Q: What surface does this minibinder cover on its target, the reductase component of p-hydroxyphenylacetate 3-hydroxylase from Pseudomonadota?

The target sequence is: MGPELKTAFDQQAFRQALGQFPTGVCVVTCTAEFERLGMTMSSFNCLSLDPPLILFSIDRKAASLSLWEKAEGYAVNVLAENQKEISNRFAKSLSNKWEGTRFAHGQFGAPLLPGVAAVFECIPWAKYDGGDHTLFIAEVKSFSSSVDRMPLVFSKGRYAALQSTEFVAPLWPLDIHY

The 75-residue starting binder is: SDEDEEFDEAFAEARLNLMETAQRLQAEADEANGGGPFTFAPDDPITKAFIQELAAAYTVFNSLFQERLRERAEQ

Modelled complex:
Amino acid sequence: MGPELKTAFDQQAFRQALGQFPTGVCVVTCTAEFERLGMTMSSFNCLSLDPPLILFSIDRKAASLSLWEKAEGYAVNVLAENQKEISNRFAKSLSNKWEGTRFAHGQFGAPLLPGVAAVFECIPWAKYDGGDHTLFIAEVKSFSSSVDRMPLVFSKGRYAALQSTEFVAPLWPLDIHY
Amino acid sequence: SDEDEEFDEAFAEARLNLMETAQRLQAEADEANGGGPFTFAPDDPITKAFIQELAAAYTVFNSLFQERLRERAEQ
């Protein structure tokens, strides 16, 4: 049983604090009609803490849209800093993204990618017409996160890694004085 | 390059606009709910209005993000 998010802190202030981070990278995954789907997106997609909701969008022109609309579960796989290859694979318009990709079967039918910084397993909550995209709102039913894996981020057109003052691995030029 | 700098500015502006739109919509939803914290529900008209207005800002931001990542992955 994964812990539900607590509602004891100011959710509005928490949302503001989240807006200060660089853009995280995730792969949203699902299974529909025996097809596995995955798409690289920003991880700036928390909509609500109570109920715990996330959002993502799929272009109406995407060939896979009808399958996304049929999915009965999703996973938000927050990529770790060493997972640029996975990010690139699921960002491409390829028919074979899953060949050679390892995954586990999630509790709600979505593939779970190994080695991620965090994963949120979700079920459909609502869908909305966003014009040239369909907006998907999903309820988080369980989640896990790594204590040791830092998230992959994207900033100024490049992949990057977060620096933490509490868990700093030496960075250039800090390594110079060694 | 000039193109990379222009994209980075548009991306940062879209990200900021999304963040500010979400914060404004949250405040408006709370006010419409009698000043107490608003709770999302799929049947609720306030929830629908919130998400409909958010959708345009989110789509601009996410489309730019996905476009840039696709370009990097295919280079």

A: It covers a stretch of strands and loops, from target W125 and Y128 across to F154 and Y159. The binder's second helix makes most of the contacts, helped by its first helix and the loop between them. All structures and outcomes here are a model's predictions, plausible but unconfirmed by measurement. Each round is compared with the best design so far, called the template.

Q: What comes of T39->R in the binder's loop, together with L69->V in its second helix?

A: Predicted affinity rises, and both swaps enter the template. T39 only grazes target D50 and P51, whereas the longer, positively charged arginine forms a salt bridge with D50 and rests on P51. V69 keeps leucine's contacts with target F154 and Y159 and adds A91. Either swap could be responsible.

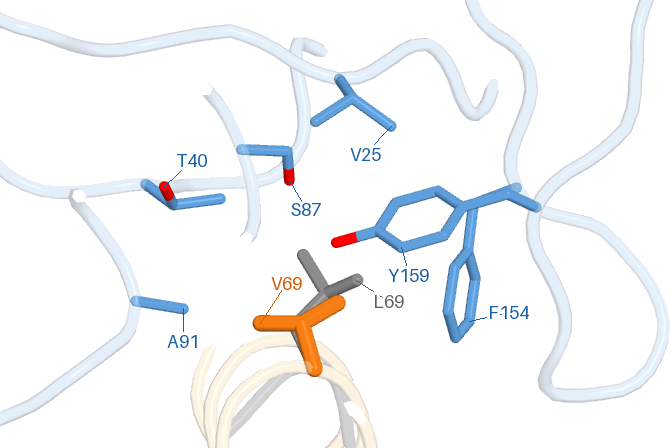
Binder L69->V near target A91, F154 and Y159, with the old side chain gray, the new one orange and target residues blue. In every panel, a dashed line is a polar contact in that particular model; the text counts only contacts that most of the models share.

Q: How about R39->G in the loop with T59->Y in the second helix?

A: That is a predicted loss, so the template stands. Glycine gives up the salt bridge to target D50 and the contact with P51. Y59 stays against target H133, adds D132 and hydrogen-bonds to target D59. The lost charge pair may outweigh these additions, or tyrosine may itself fit poorly.

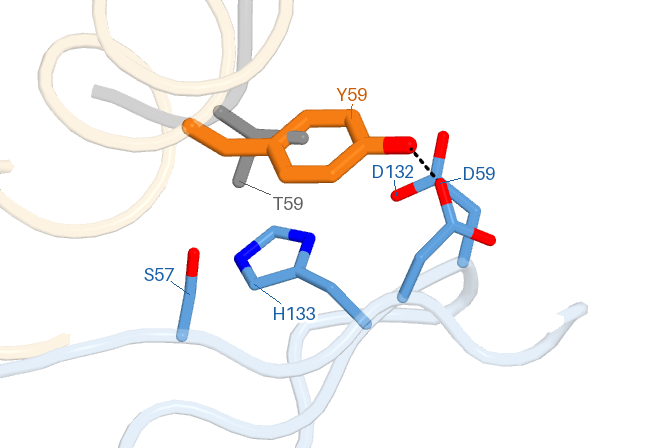
Binder T59->Y beside target S57, D59, D132 and H133.

Q: And R15->K in the binder's first helix, paired with R39->Y?

A: Predicted affinity falls sharply, and neither is kept. The variant cannot be placed reliably, so its contacts are unknown. In the template, binder R15 hydrogen-bonds to target T23, and R39 pairs with target D50. Lysine lacks arginine's broad hydrogen-bonding head and tyrosine lacks its charge, so both links may suffer.

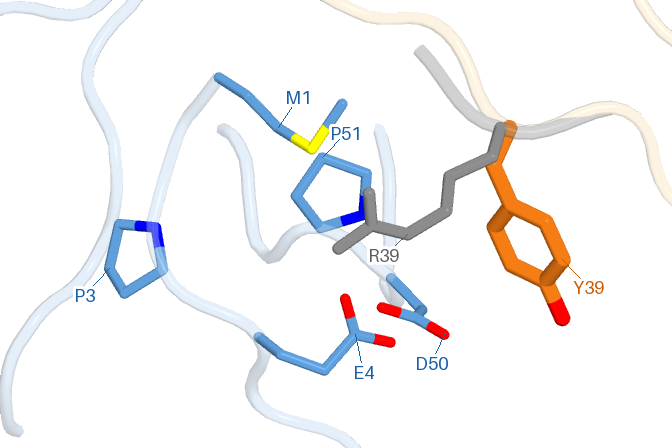
Binder R39->Y, laid onto the template's pose, near target D50 and P51.

Q: What does A55->E do by itself in the second helix?

A: Predicted affinity holds about level, and alanine stays. Glutamate keeps alanine's contact with target L135 and reaches G130, while binder N62 loses a hydrogen bond to the backbone of target S42. There seems to be room for a longer, charged side chain, but no net benefit.

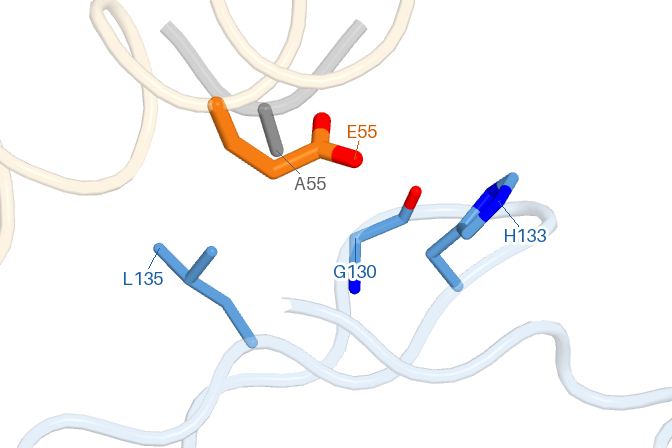
Binder A55->E with target G130, H133 and L135.

Q: What about K48->F and A73->S, toward opposite ends of that helix?

A: They bring a large predicted loss and are dropped. In the template, K48 lies against target Y128, and A73 against target N88 and K92. The variant has no dependable bound arrangement, so contacts cannot show which swap does the harm.

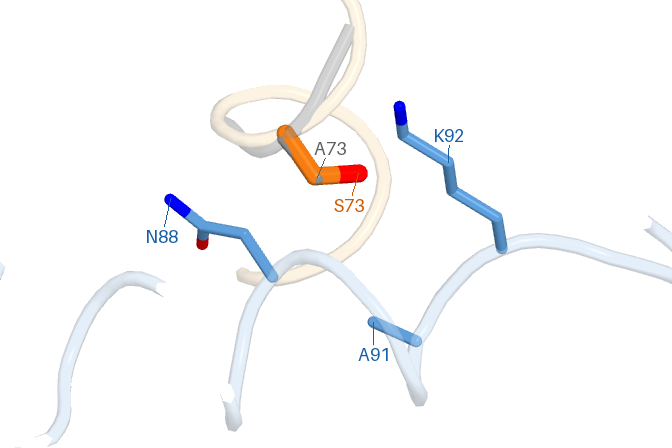
Binder A73->S beside target N88, A91 and K92.

Q: F65->Y adds a hydroxyl to a ring in the second helix. How does it fare?

A: It is predicted to diminish binding, so phenylalanine remains. F65 nestles among target V25, T40, M41, S42 and F154. Tyrosine gains target T23 and a hydrogen bond to the G24 backbone, but leaves V25 and T40. Binder N62 also trades its bonds with target S42 for one with S57, and binder F11 loses target F154. Accommodating the hydroxyl seems to disturb the surrounding fit.

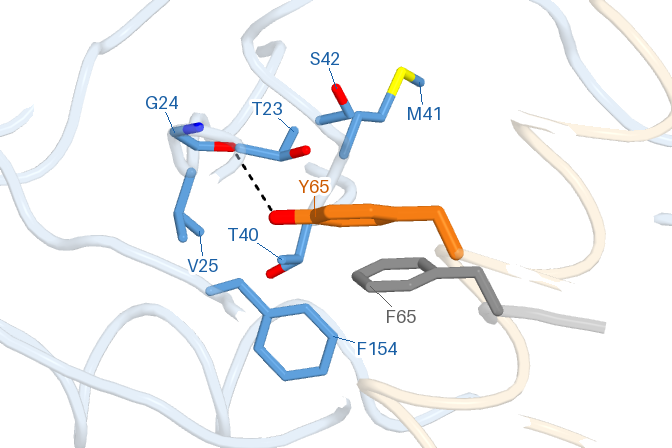
Binder F65->Y among target T23, G24, V25, M41, S42 and F154.

Q: What happens with T59->I alone?

A: This round gives a predicted gain, and I59 joins the template. Threonine touches target H133, and isoleucine touches both H133 and G130. Also branched but larger and nonpolar, it probably covers this patch better, even though binder A55 eases off target L135 and binder F65 off target T40.

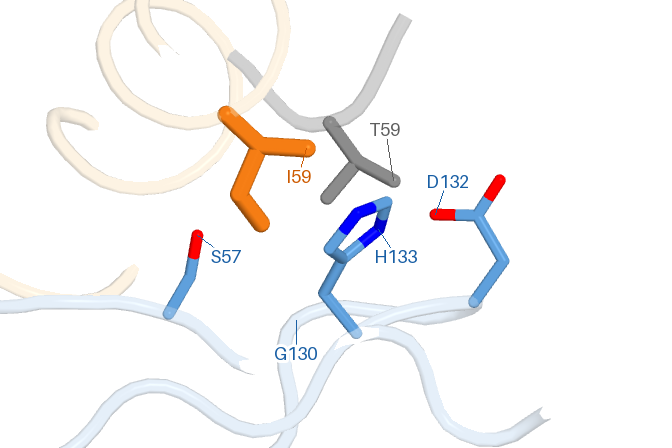
Binder T59->I near target S57, G130, D132 and H133.

Q: Suppose R39->N comes with F65->Q?

A: Predicted affinity falls steeply, leaving the template unchanged, and the model finds no trustworthy placement. Neutral asparagine cannot reproduce the salt bridge to target D50, and polar glutamine replaces a ring lodged against target V25, M41 and F154. Both are plausible costs.

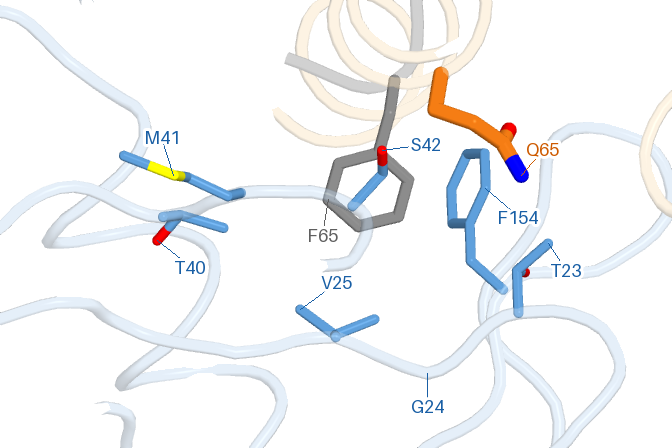
Binder F65->Q with target T23, V25, M41, S42 and F154.

Q: How do F61->V and A73->L, both in the second helix, turn out?

A: The pair is predicted to diminish binding greatly and is set aside. F61 lies on target S42 and F44, while the smaller valine merely brushes S42. L73 keeps alanine's partners, target N88 and K92. Contacts shift both ways elsewhere, with binder R15 losing its bond to target T23. The missing ring is the likelier cause, though it is not isolated.

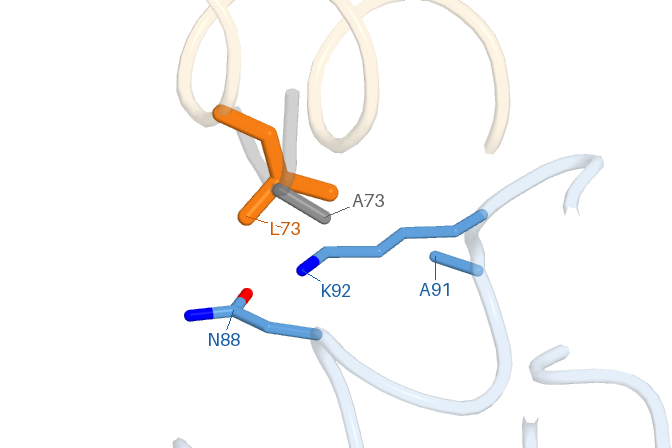
Binder A73->L next to target N88, A91 and K92.

Q: And Q66->W, in the same helix?

A: A large predicted loss follows, so glutamine stays. Q66 hydrogen-bonds to the backbone of target T40 and leans on M41. Tryptophan does neither and only skims target M39, T40 and A91. Nearby, binder S63 loses its bond to target H133, and binder V69 loses target A91. The site appears to suit a slender polar group better than a bulky ring.

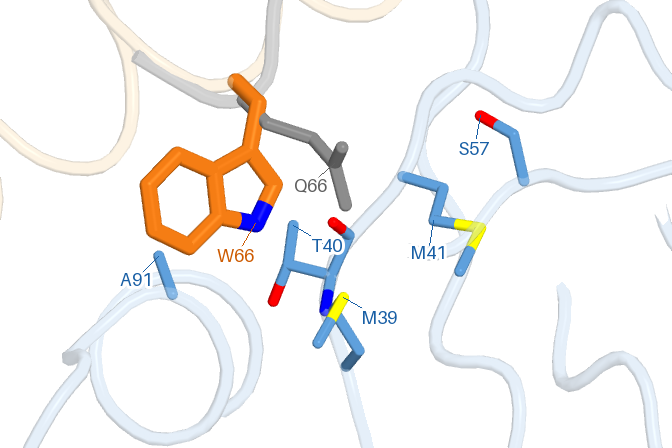
Binder Q66->W near target M39, T40, M41 and A91.

Q: What is the effect of removing a methyl group with A55->G?

A: It is predicted to boost binding, and G55 is carried forward. Both residues make only marginal contact with target L135, so their own contacts do not explain it. Binder I59 now reaches L135 and binder F7 meets target F154, although binder Y58 leaves L135 and hydrogen bonds to target T23 and H133 disappear. Glycine usually destabilizes a helix, but here it may let the binder settle differently.

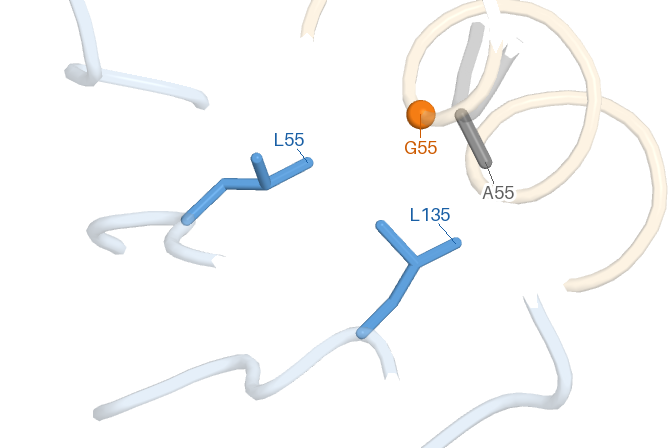
Binder A55->G beside target L55 and L135.

Q: Back in the loop, what does F40->W do?

A: Predicted affinity falls, and the template keeps F40. Phenylalanine sits among target L47, S48, P51, L53 and W125. Tryptophan holds all but P51, which binder R39 also stops touching. The larger ring may nudge the loop out of place on this mostly hydrophobic patch.

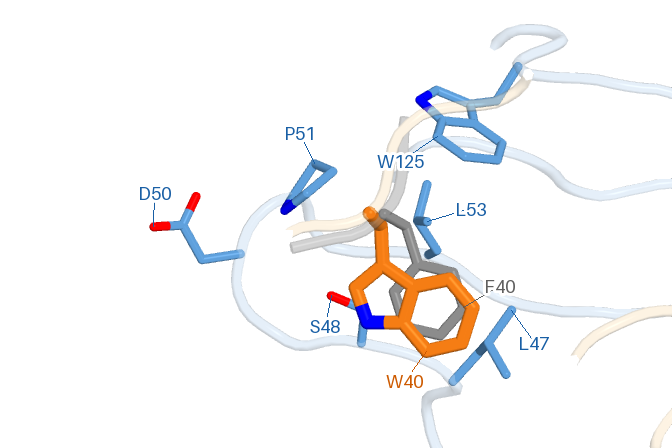
Binder F40->W among target L47, S48, P51, L53 and W125.

Q: How does Q66->H compare with the template?

A: It registers a predicted loss and is not adopted. Like tryptophan, histidine makes only glancing contact with target M39, T40 and A91, giving up glutamine's backbone bond to T40 and its packing against M41. Polarity alone seems insufficient without the amide's reach and geometry.

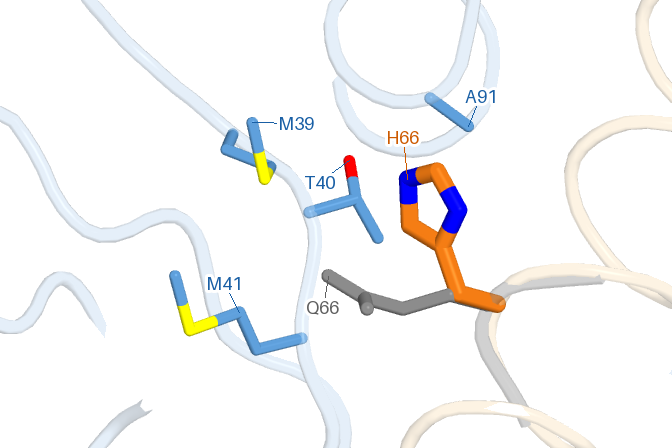
Binder Q66->H with target M39, T40, M41 and A91.

Q: What about D8->I with A22->H, both in the first helix?

A: Predicted affinity rises, and both go into the template. I8 lies against target K156, as aspartate does. A22 has no lasting target contact, while H22 lightly touches target F44, C46 and L47. Elsewhere, binder Q52 and R68 gain hydrogen bonds to the backbones of target D129 and G157, respectively. The benefit may be indirect, and neither swap can be credited alone.

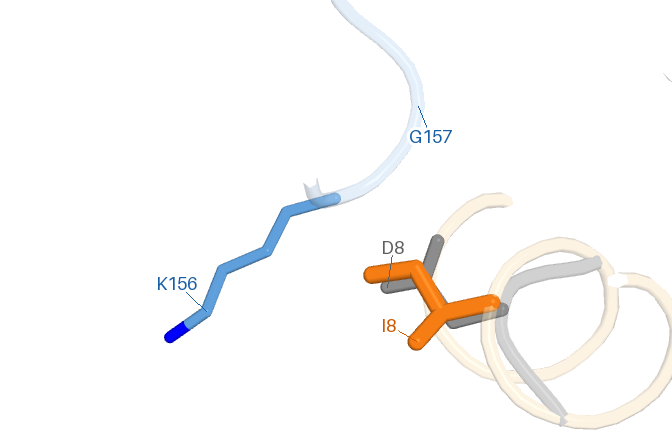
Binder D8->I near target K156 and G157.

Q: And E13->D in the first helix with A41->L in the loop?

A: Predicted affinity is essentially unchanged, so the template stands. The shorter aspartate loses glutamate's salt bridge with target R15, and leucine, like alanine, hardly reaches target W125 and Y128. That bridge may matter little, or the swaps may offset each other.

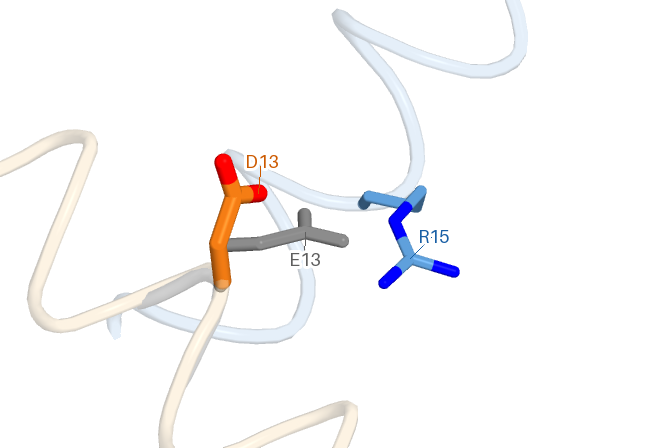
Binder E13->D beside target R15.

Q: Which design ranks highest overall?

A: The one carrying D8->I, A22->H, T39->R, A55->G, T59->I and L69->V, which shows a large predicted gain over the start and a confidently modelled interface.

Its sequence is: SDEDEEFIEAFAEARLNLMETHQRLQAEADEANGGGPFRFAPDDPITKAFIQELGAAYIVFNSLFQERVRERAEQ

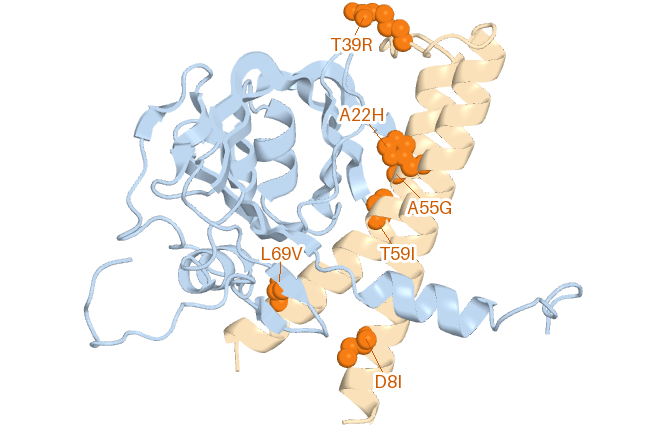
The whole final complex, with the target pale blue, the binder pale orange and side chains that differ from the start as orange spheres.

Q: So what does this target want from a binder?

A: The predictions favor closely sized nonpolar groups alongside precise polar links. Single swaps support phenylalanine at binder position 40, against target L47, L53 and W125, and at 65, against target V25, M41 and F154. They also support glutamine at 66 for the target T40 backbone, isoleucine at 59 by target H133 and, with that isoleucine present, glycine at 55.

Paired swaps suggest, less firmly, keeping binder R39 opposite target D50, binder R15 at the backbone of target F21 and P22, and the ring of binder F61 on target S42, along with binder I8, H22 and V69. Binder I51 and Y58 also pack into the interface but are never varied.

The predictions argue against enlarging the ring at binder position 40, adding polarity at 65 or putting tryptophan or histidine at 66, and probably against shrinking 61 or removing the charge at 39.